# Fitting a helical minibinder to a site of rings and loops

How can a small helical protein grip a site built mostly from loops, where aromatic rings sit among hydroxyl groups, charges and exposed backbone? Rings offer surfaces for packing, but polar groups that lose their water need new partners. Here a 65-residue minibinder faces that problem on an isochorismatase-like domain-containing protein from Mycobacteriales.

Target sequence: MTEYIYDPCGVVEVEALPMAPRVSSLLGLRLGVLSNTKWNAAKLLRATVRELADQGHTFASVTYYDKHHFSSDANAELISQIAAENDVGLTAIGDCGSCCSACVNDAVRLEEAGLPTVVIVTTEFEQEARLQRESRGMAGLEPAVATHPISSLTLEQLDGRAAEIAPQALRIWC

Starting binder: GSMKEIMIREVRYLLDNSDLSEEIKQFLYENWKSTIEDLDKHGRLEDPEIPKEFMEWAREVIRRA

Computed backbone of the complex, before any changes:
């Protein structure tokens, strides 16, 4: 946990937020999947779940959720629902400035609610994701990073991105 | 016109006829226009299933919003 102490320029102290406990195994766990409703976001998420299953990481359940408004924060009721119904979270896609900010915030909120969560961002937004999680007091919430772009990809190309994401998701959850 | 131009006009029409706030309409329009342009740039609009699927998806997003 990192606490920021300010210098002579006057910096507000940012209290570190606790991350949810990591898991020791995915076996028998319930996965909650939150799409921000961008084009290809749900397809990428389903490809990632399929890749994990193909590698033998089978969940007891996989439940898909959508935000009503793709560039804004998920509402508190949705965050609470996902955290209550599941054991780990997966959310996507941070592939633009406003959507990356919102996706990282959603992952921080899920972590605060006790749900260890992977947020998927692209290589072009890795630094934005870092700034966002730091400003929210959760510097340790490492995202899964997929090669940019996502929006123009075919289903086959999305399978390739899922192969990039799956090992990162395992490391982040566990 | 081009498929790109047709799709951009169609998403504008769908949003204008929705009951979403002007702020939400503008966010969706900017994102969807950019996505359609990216699809066009990469030749994806030549597959006629892509515009069809995109428009079906856009209508569903508006319905759920």
């Amino acid at each position: 946990m990192t606490e920021y102490i300010y210098d002579p320029c006057g910096v507000v102290e940012v209290e570190a937020l606790p991350m949810a406990p990591r898991v020791s195994s995915l076996l028998g766990l319930r996965l909650g999947v939150l799409s921000n409703t961008k084009w290809n976001a749900a397809k990428l998420l389903r490809a990632t779940v399929r890749e994990l299953a193909d590698q033998g990481h089978t969940f007891a359940s996989v439940t898909y959720y959508d935000k009503h408004h793709f560039s804004s924060d998920a509402n508190a009721e949705l965050i609470s629902q996902i955290a209550a119904e599941n054991d780990v979270g997966l959310t996507a896609i941070g592939d633009c400035g406003s959507c990356c900010s919102a996706c990282v915030n959603d992952a921080v909120r899920l972590e605060e609610a006790g749900l260890p969560t992977v947020v998927i961002v692209t290589t072009e937004f890795e630094q934005e994701a870092r700034l966002q999680r730091e400003s929210r007091g959760m510097a340790g919430l490492e995202p899964a990073v997929a090669t940019h772009p996502i929006s123009s990809l075919t289903l086959e190309q999305l399978d390739g991105r899922a192969a990039e994401i799956a090992p990162q998701a395992l490391r982040i959850w566990c | 016109g081009s498929m790109k131009e047709i799709m951009i006009r169609e998403v504008r029409y769908l949003l204008d006829n929705s009951d979403l706030s002007e702020e939400i309409k503008q966010f969706l329009y900017e994102n969807w226009k950019s996505t359609i342009e990216d699809l066009d740039k990469h030749g994806r609009l030549e597959d006629p299933e892509i515009p069809k699927e995109f428009m079906e998806w856009a209508r569903e997003v508006i319905r759920r919003a």

All structures and binding effects here are predicted by computer, and none is measured in a laboratory.

The binder's second helix initially lies against the target's H69, F70, W39, S151 and S152. The following loop reaches target residues 152 to 154, and the third helix meets the target's K38, W39, K43, D66 and H68. Edits always refer to the binder, and each variant is compared with the parent, the best design so far.

## E53→L, F54→K and R64→K

Binder E53 and F54 in helix 3 pack against target W39, and E53 forms a salt bridge with target K43. Binder R64 pairs with target D66 and makes a backbone hydrogen bond to H68. What happens when they become leucine, lysine and lysine, respectively?

The variant scores far below the parent. It has no reliable predicted placement, so its contacts are unknown. Removing an acid and an aromatic ring together may be costly, but no single edit can be blamed.

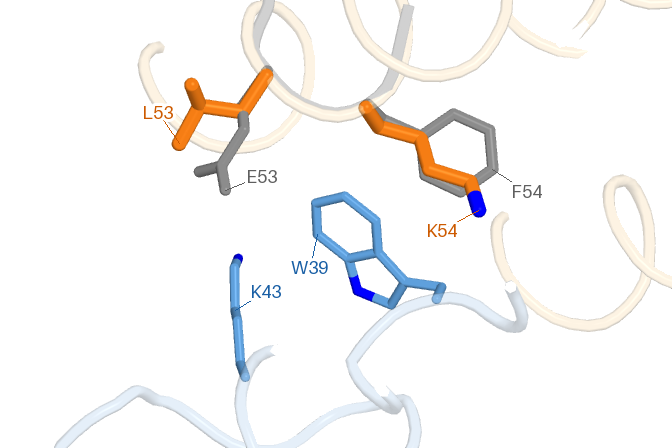
F54→K and E53→L are laid onto the parent's pose near target W39 and K43, with old side chains gray, new ones orange and target residues blue. Only one of the repeated predictions is pictured each time, with dashes for its possible hydrogen bonds; the description keeps to bonds found in a majority of the models.

## E53→N

Can a shorter, neutral asparagine replace binder E53 beside target W39 and K43?

This variant scores below the parent. N53 only grazes W39 and forms no salt bridge, while binder R44 shifts its packing from target T154 to S152. Glutamate's charge and reach probably both help it meet the lysine.

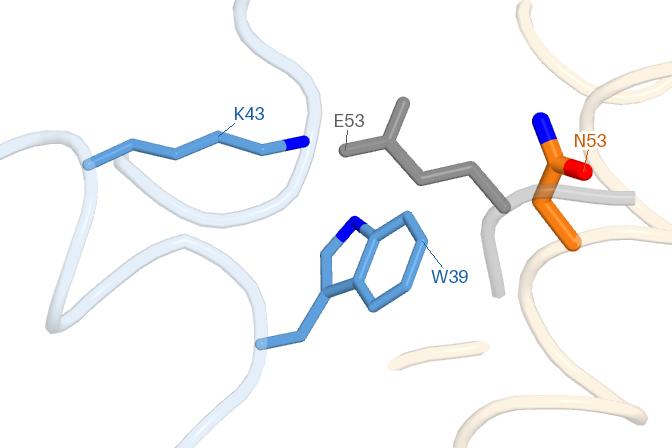
E53→N is shown with target W39 and K43.

## F54→Y

Binder F54 rests against target W39. How does adding a hydroxyl to its ring play out?

Tyrosine scores below phenylalanine. It still packs on W39, so the contacts do not explain the drop. The hydroxyl may be awkward to accommodate in a nonpolar spot.

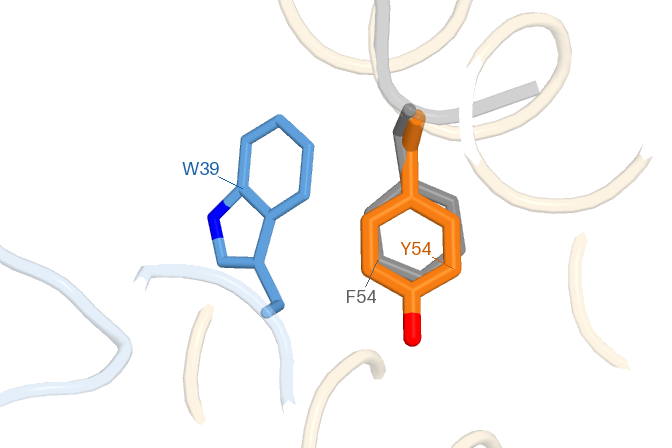
F54→Y is shown with target W39.

## H42→A

Binder H42, at the end of helix 2, packs against target S152. What follows from trimming it to alanine?

The variant scores above the parent and takes its place. A42 hardly reaches S152, and binder D38 loses its hydrogen bond to that serine, but binder L39 now packs there. A small side chain plausibly lets this end of the helix settle more comfortably. H42→A is carried forward.

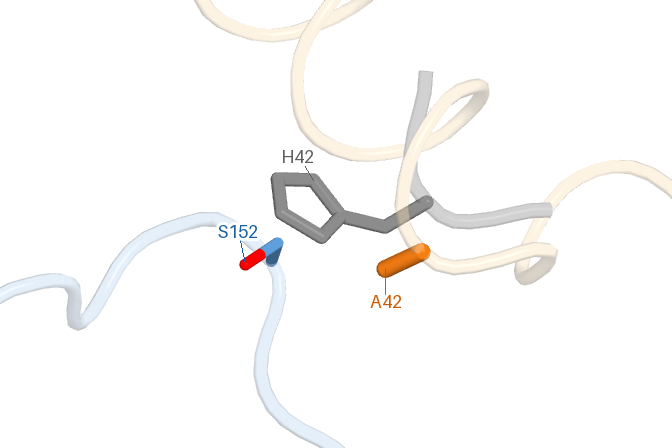
H42→A is shown with target S152.

## D38→N

In the new parent, binder D38 in helix 2 only brushes target S151 and S152. Does exchanging its acid for an amide matter?

It does: the variant scores below the parent. N38 touches the serines just as lightly, leaving the cause unclear. Aspartate's charge may contribute in a way that direct contacts do not reveal.

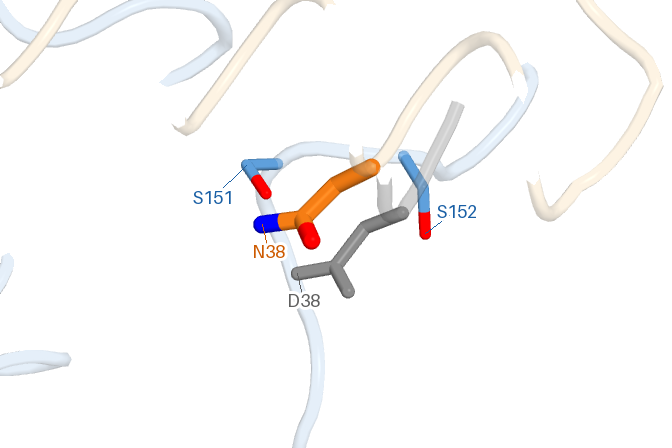
D38→N is shown with target S151 and S152.

## L39→F, A42→S and R64→D

Binder L39 packs on target S152, A42 skims it, and R64 pairs with target D66. How do a ring, a hydroxyl and a charge reversal fare together?

The combination scores far below the parent. Binder F39 touches target W39 as well as S152, and S42 stays marginal. Binder D64 gives up the salt bridge and just grazes target H68. Crowding or repulsion between acids could be responsible, but this variant cannot separate them.

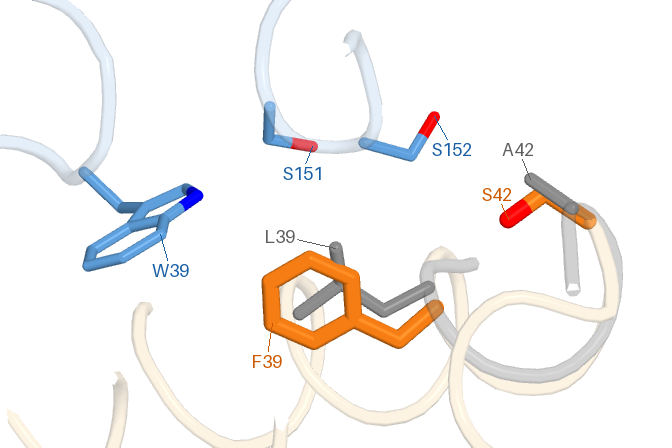
L39→F and A42→S are shown with target W39, S151 and S152.

## R64→L

What if binder R64, near the end of helix 3, trades its salt bridge with target D66 for a nonpolar leucine?

The variant scores about level with the parent, which stays. L64 makes a backbone hydrogen bond to target H68, a contact that needs no charged side chain. The salt bridge appears dispensable, perhaps because water competes for both charges.

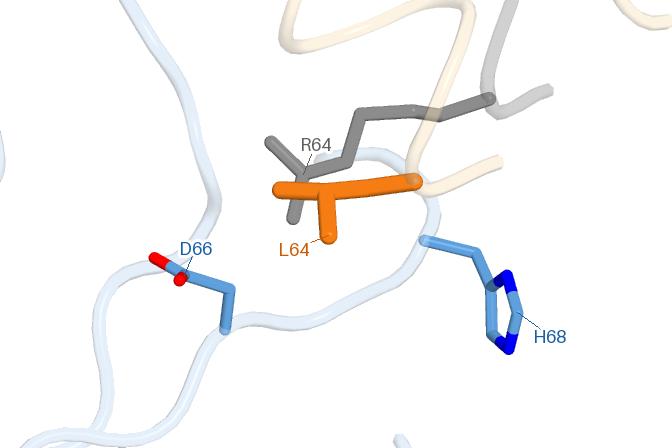
R64→L is shown with target D66 and H68.

## L39→F

Binder L39 in helix 2 lies against target S152. What does phenylalanine do here on its own?

It scores far below the parent, even though the ring keeps S152 and adds packing on target W39. A broad, rigid ring probably strains a space that suits leucine. This edit alone could account for the drop when it accompanied A42→S and R64→D.

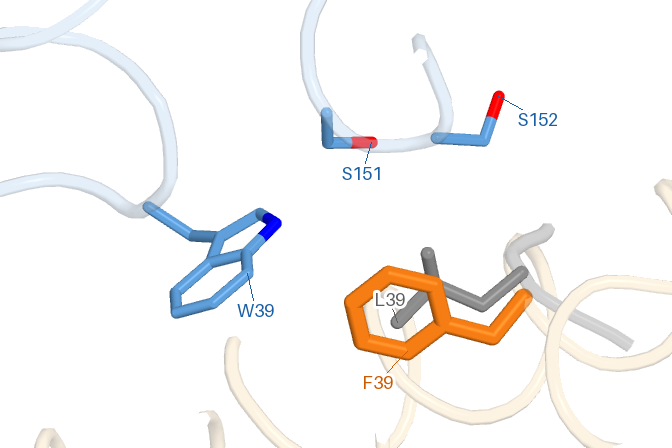
L39→F is shown with target W39, S151 and S152.

## R44→L, W57→V and R64→Q

Binder R44, in the loop, hydrogen-bonds to the backbone of target S152 and L153 and packs on T154. Binder W57 in helix 3 covers target K38 and W39, while R64 pairs with D66. What comes of shortening all three?

The result scores below the parent. L44 keeps only the T154 packing, and V57 scarcely reaches target T37 and W39. Q64 packs on target H68 and makes a backbone hydrogen bond to it, while binder I50 picks up W39. Losing arginine's hydrogen-bond donors and tryptophan's broad face are both plausible causes, though neither is isolated.

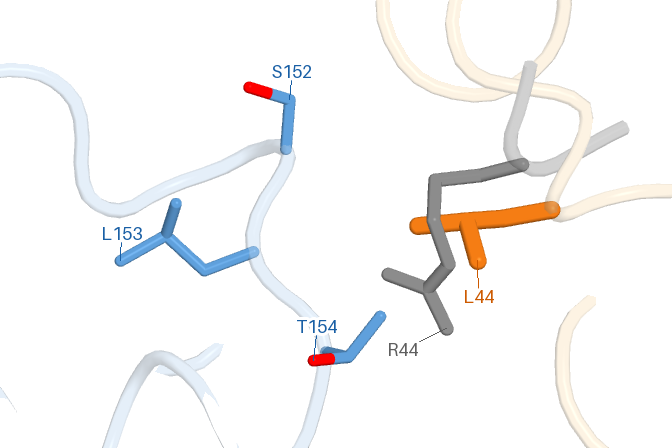
R44→L is shown with target S152, L153 and T154.

## A42→F

Binder A42 sits at the fringe of target S152. How does a phenylalanine fare there?

The variant scores below the parent. F42 packs on S152, but binder L39 no longer does. The starting histidine showed the same pattern, suggesting that a ring here keeps the leucine from seating.

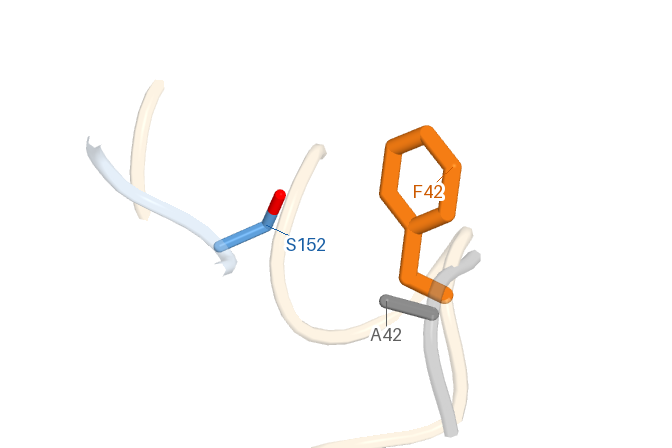
A42→F is shown with target S152.

## R44→G, E53→F and A65→N

Binder R44 holds the target loop from S152 to T154, E53 meets target W39 and K43, and terminal A65 has no lasting contact. What do glycine, phenylalanine and asparagine do in their places?

They score far below the parent, and the prediction cannot place the binder with confidence. Glycine removes the arginine's donors and may loosen the loop, while phenylalanine cannot form a salt bridge. The share of each edit is unknown.

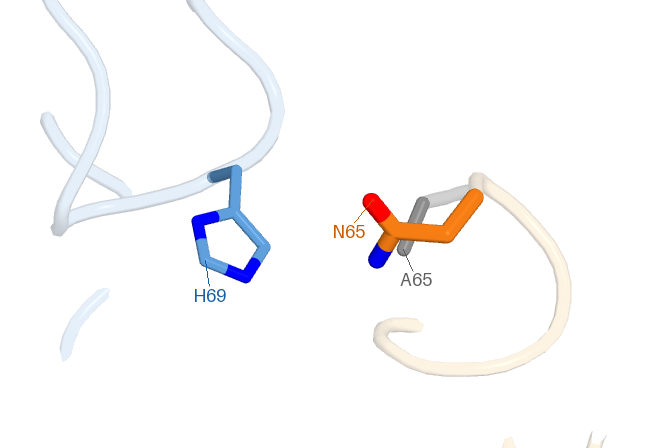
A65→N is laid onto the parent's pose near target H69.

## W32→F, A58→V and E60→D

Binder W32 in helix 2, and A58 and E60 in helix 3, make no consistent contact with the target. What is the effect of a smaller ring, a branched side chain and a shorter acid?

Together they score above the parent, and all three are carried forward. The new residues also stay off the target, but others shift. Binder W57 gains a hydrogen bond to the backbone of target T37 and packing on F70, which binder L28 leaves. Binder R64 exchanges its D66 salt bridge for a hydrogen bond to T37. Repacking within the binder may reposition helix 3, though the credit belongs to the set.

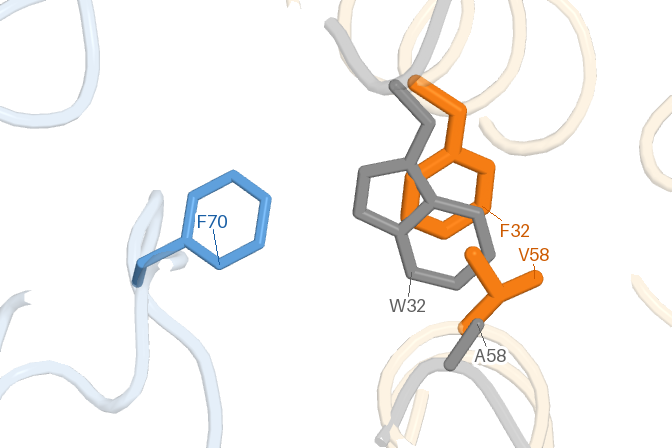
W32→F and A58→V are shown with target F70.

## F27→E, S34→E and A42→N

Along helix 2, binder F27 packs on target F70 and S71, S34 has no steady partner, and A42 skims target S152. How does a more polar helix perform?

It scores below the parent. E27 hydrogen-bonds to target H69 instead of packing on F70, and E34 finds no partner. N42 packs on S152, while binder L39 loses that contact and binder V61 leaves F70. Lost aromatic packing and renewed bulk at position 42 may both contribute.

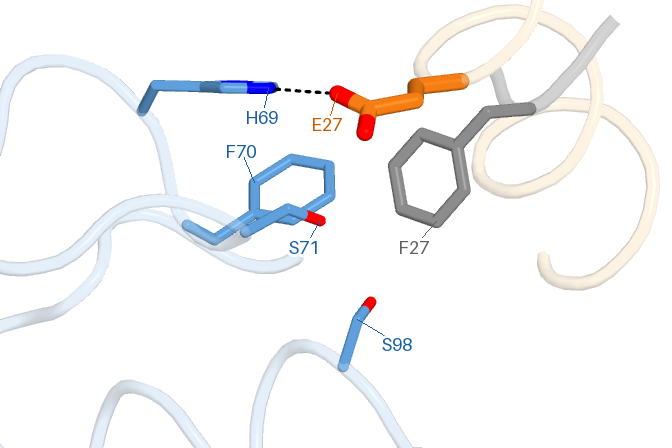
F27→E is shown with target H69, F70, S71 and S98.

## T35→A, E53→F and F54→I

Binder T35 and F54 flank target W39, and E53 pairs with target K43. What happens when alanine, phenylalanine and isoleucine take positions 35, 53 and 54?

The variant scores far below the parent. I54 still packs on W39, but A35 loses contact and F53 only brushes it, with no salt bridge. Binder W57 and V61 also leave target F70. The combined edits seem to unsettle helix 3 well beyond their own positions.

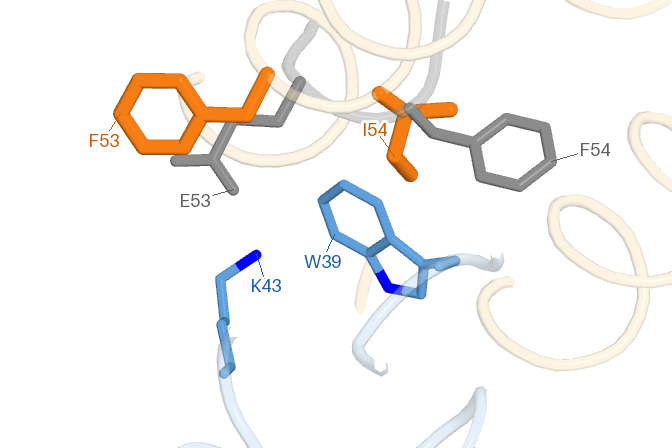
E53→F and F54→I are shown with target W39 and K43.

## F54→R

Arginine can both lie against a ring and donate hydrogen bonds. Can it replace binder F54 on target W39?

Arginine scores far below the parent. It packs on W39 and bonds to the backbone of target S151, but binder T35 loses W39 and binder E53 loses target K43. As with tyrosine, polarity seems poorly suited here, and the charge may also disturb the neighboring salt bridge.

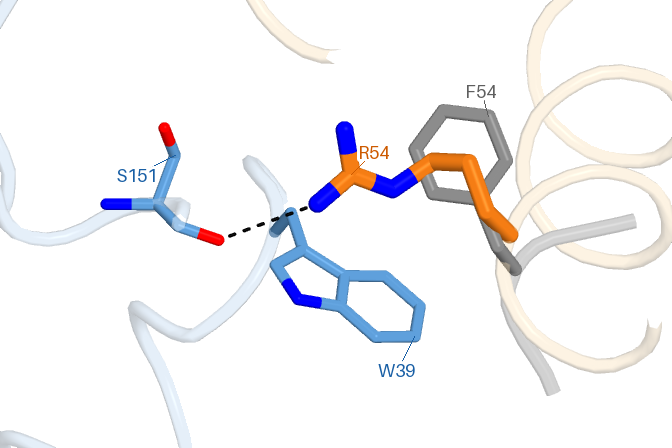
F54→R is shown with target W39 and S151.

## A65→I

The binder's last residue, A65, just reaches target H69. What does a larger nonpolar side chain change?

The variant scores roughly even with the parent and is not kept. I65 does pack on H69, but a contact at a presumably mobile chain end may add little.

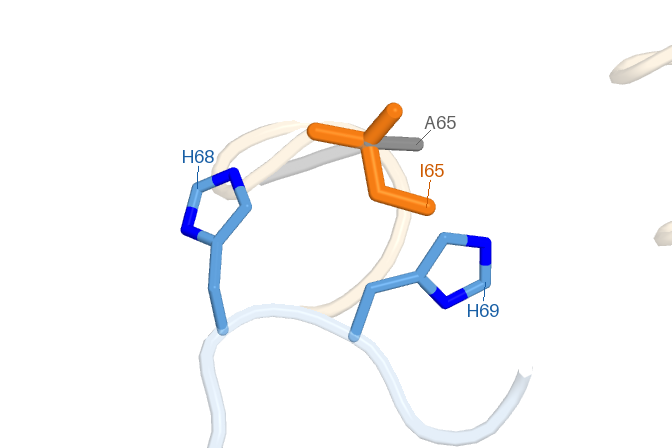
A65→I is shown with target H68 and H69.

## E53→Y

Binder E53 pairs with target K43. How does tyrosine, offering a ring and a hydroxyl, compare?

It scores below the parent. Y53 loses the salt bridge and makes only slight contact with target W39. Every replacement tried here removes the negative charge and belongs to a lower-scoring variant, which points to a preference for an acid.

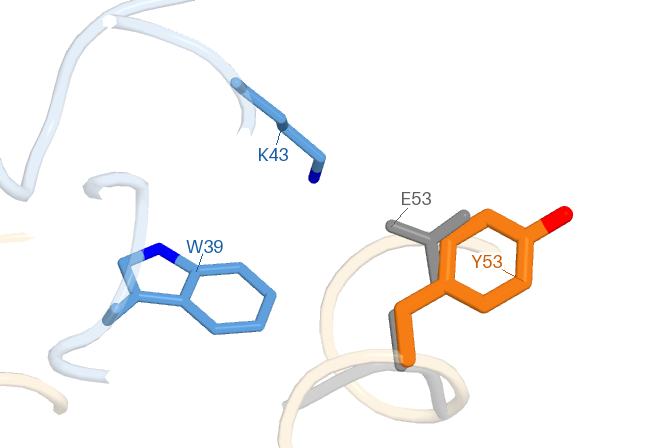
E53→Y is shown with target W39 and K43.

## The complex as a whole

The best design carries W32→F, H42→A, A58→V and E60→D. It scores far above the start, and its interface is predicted with confidence.

Its sequence: GSMKEIMIREVRYLLDNSDLSEEIKQFLYENFKSTIEDLDKAGRLEDPEIPKEFMEWVRDVIRRA

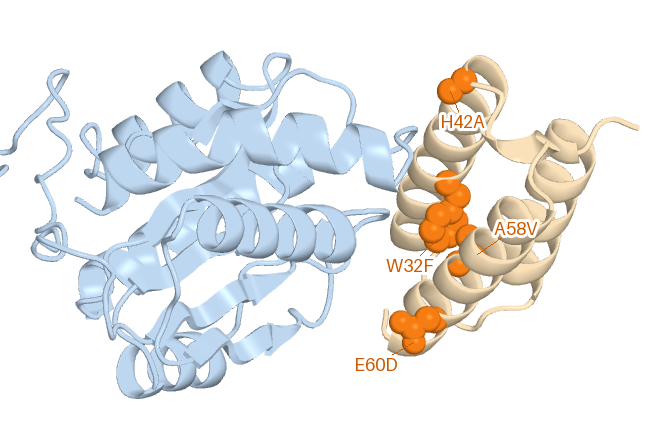
The final complex shows the target in pale blue, the binder in pale orange and the side chains that differ from the start as orange spheres.

## What this target wants from a binder

The predictions favor close packing around two target rings. Binder T35, F54 and W57 surround W39, while binder F27, N31, W57 and V61 meet F70. At binder position 54, phenylalanine is preferred to the more polar tyrosine and arginine.

Beside target S152, the favored pairing is leucine at binder position 39 and a small alanine at 42. Rings at either position are best avoided, even when they add contacts.

The predictions also favor glutamate at binder position 53, facing target K43, and aspartate over asparagine at 38. Binder R44 supplies donors to the backbone of target S152 and L153, although neither it nor W57 is tested alone. Binder R64 bonds to target T37 and H68, but its earlier salt bridge with D66 appears optional, as does extra bulk at binder position 65.

Finally, the computed gains come from trimming a side chain and from editing residues away from the target, so a comfortable fit appears to matter more here than added contact.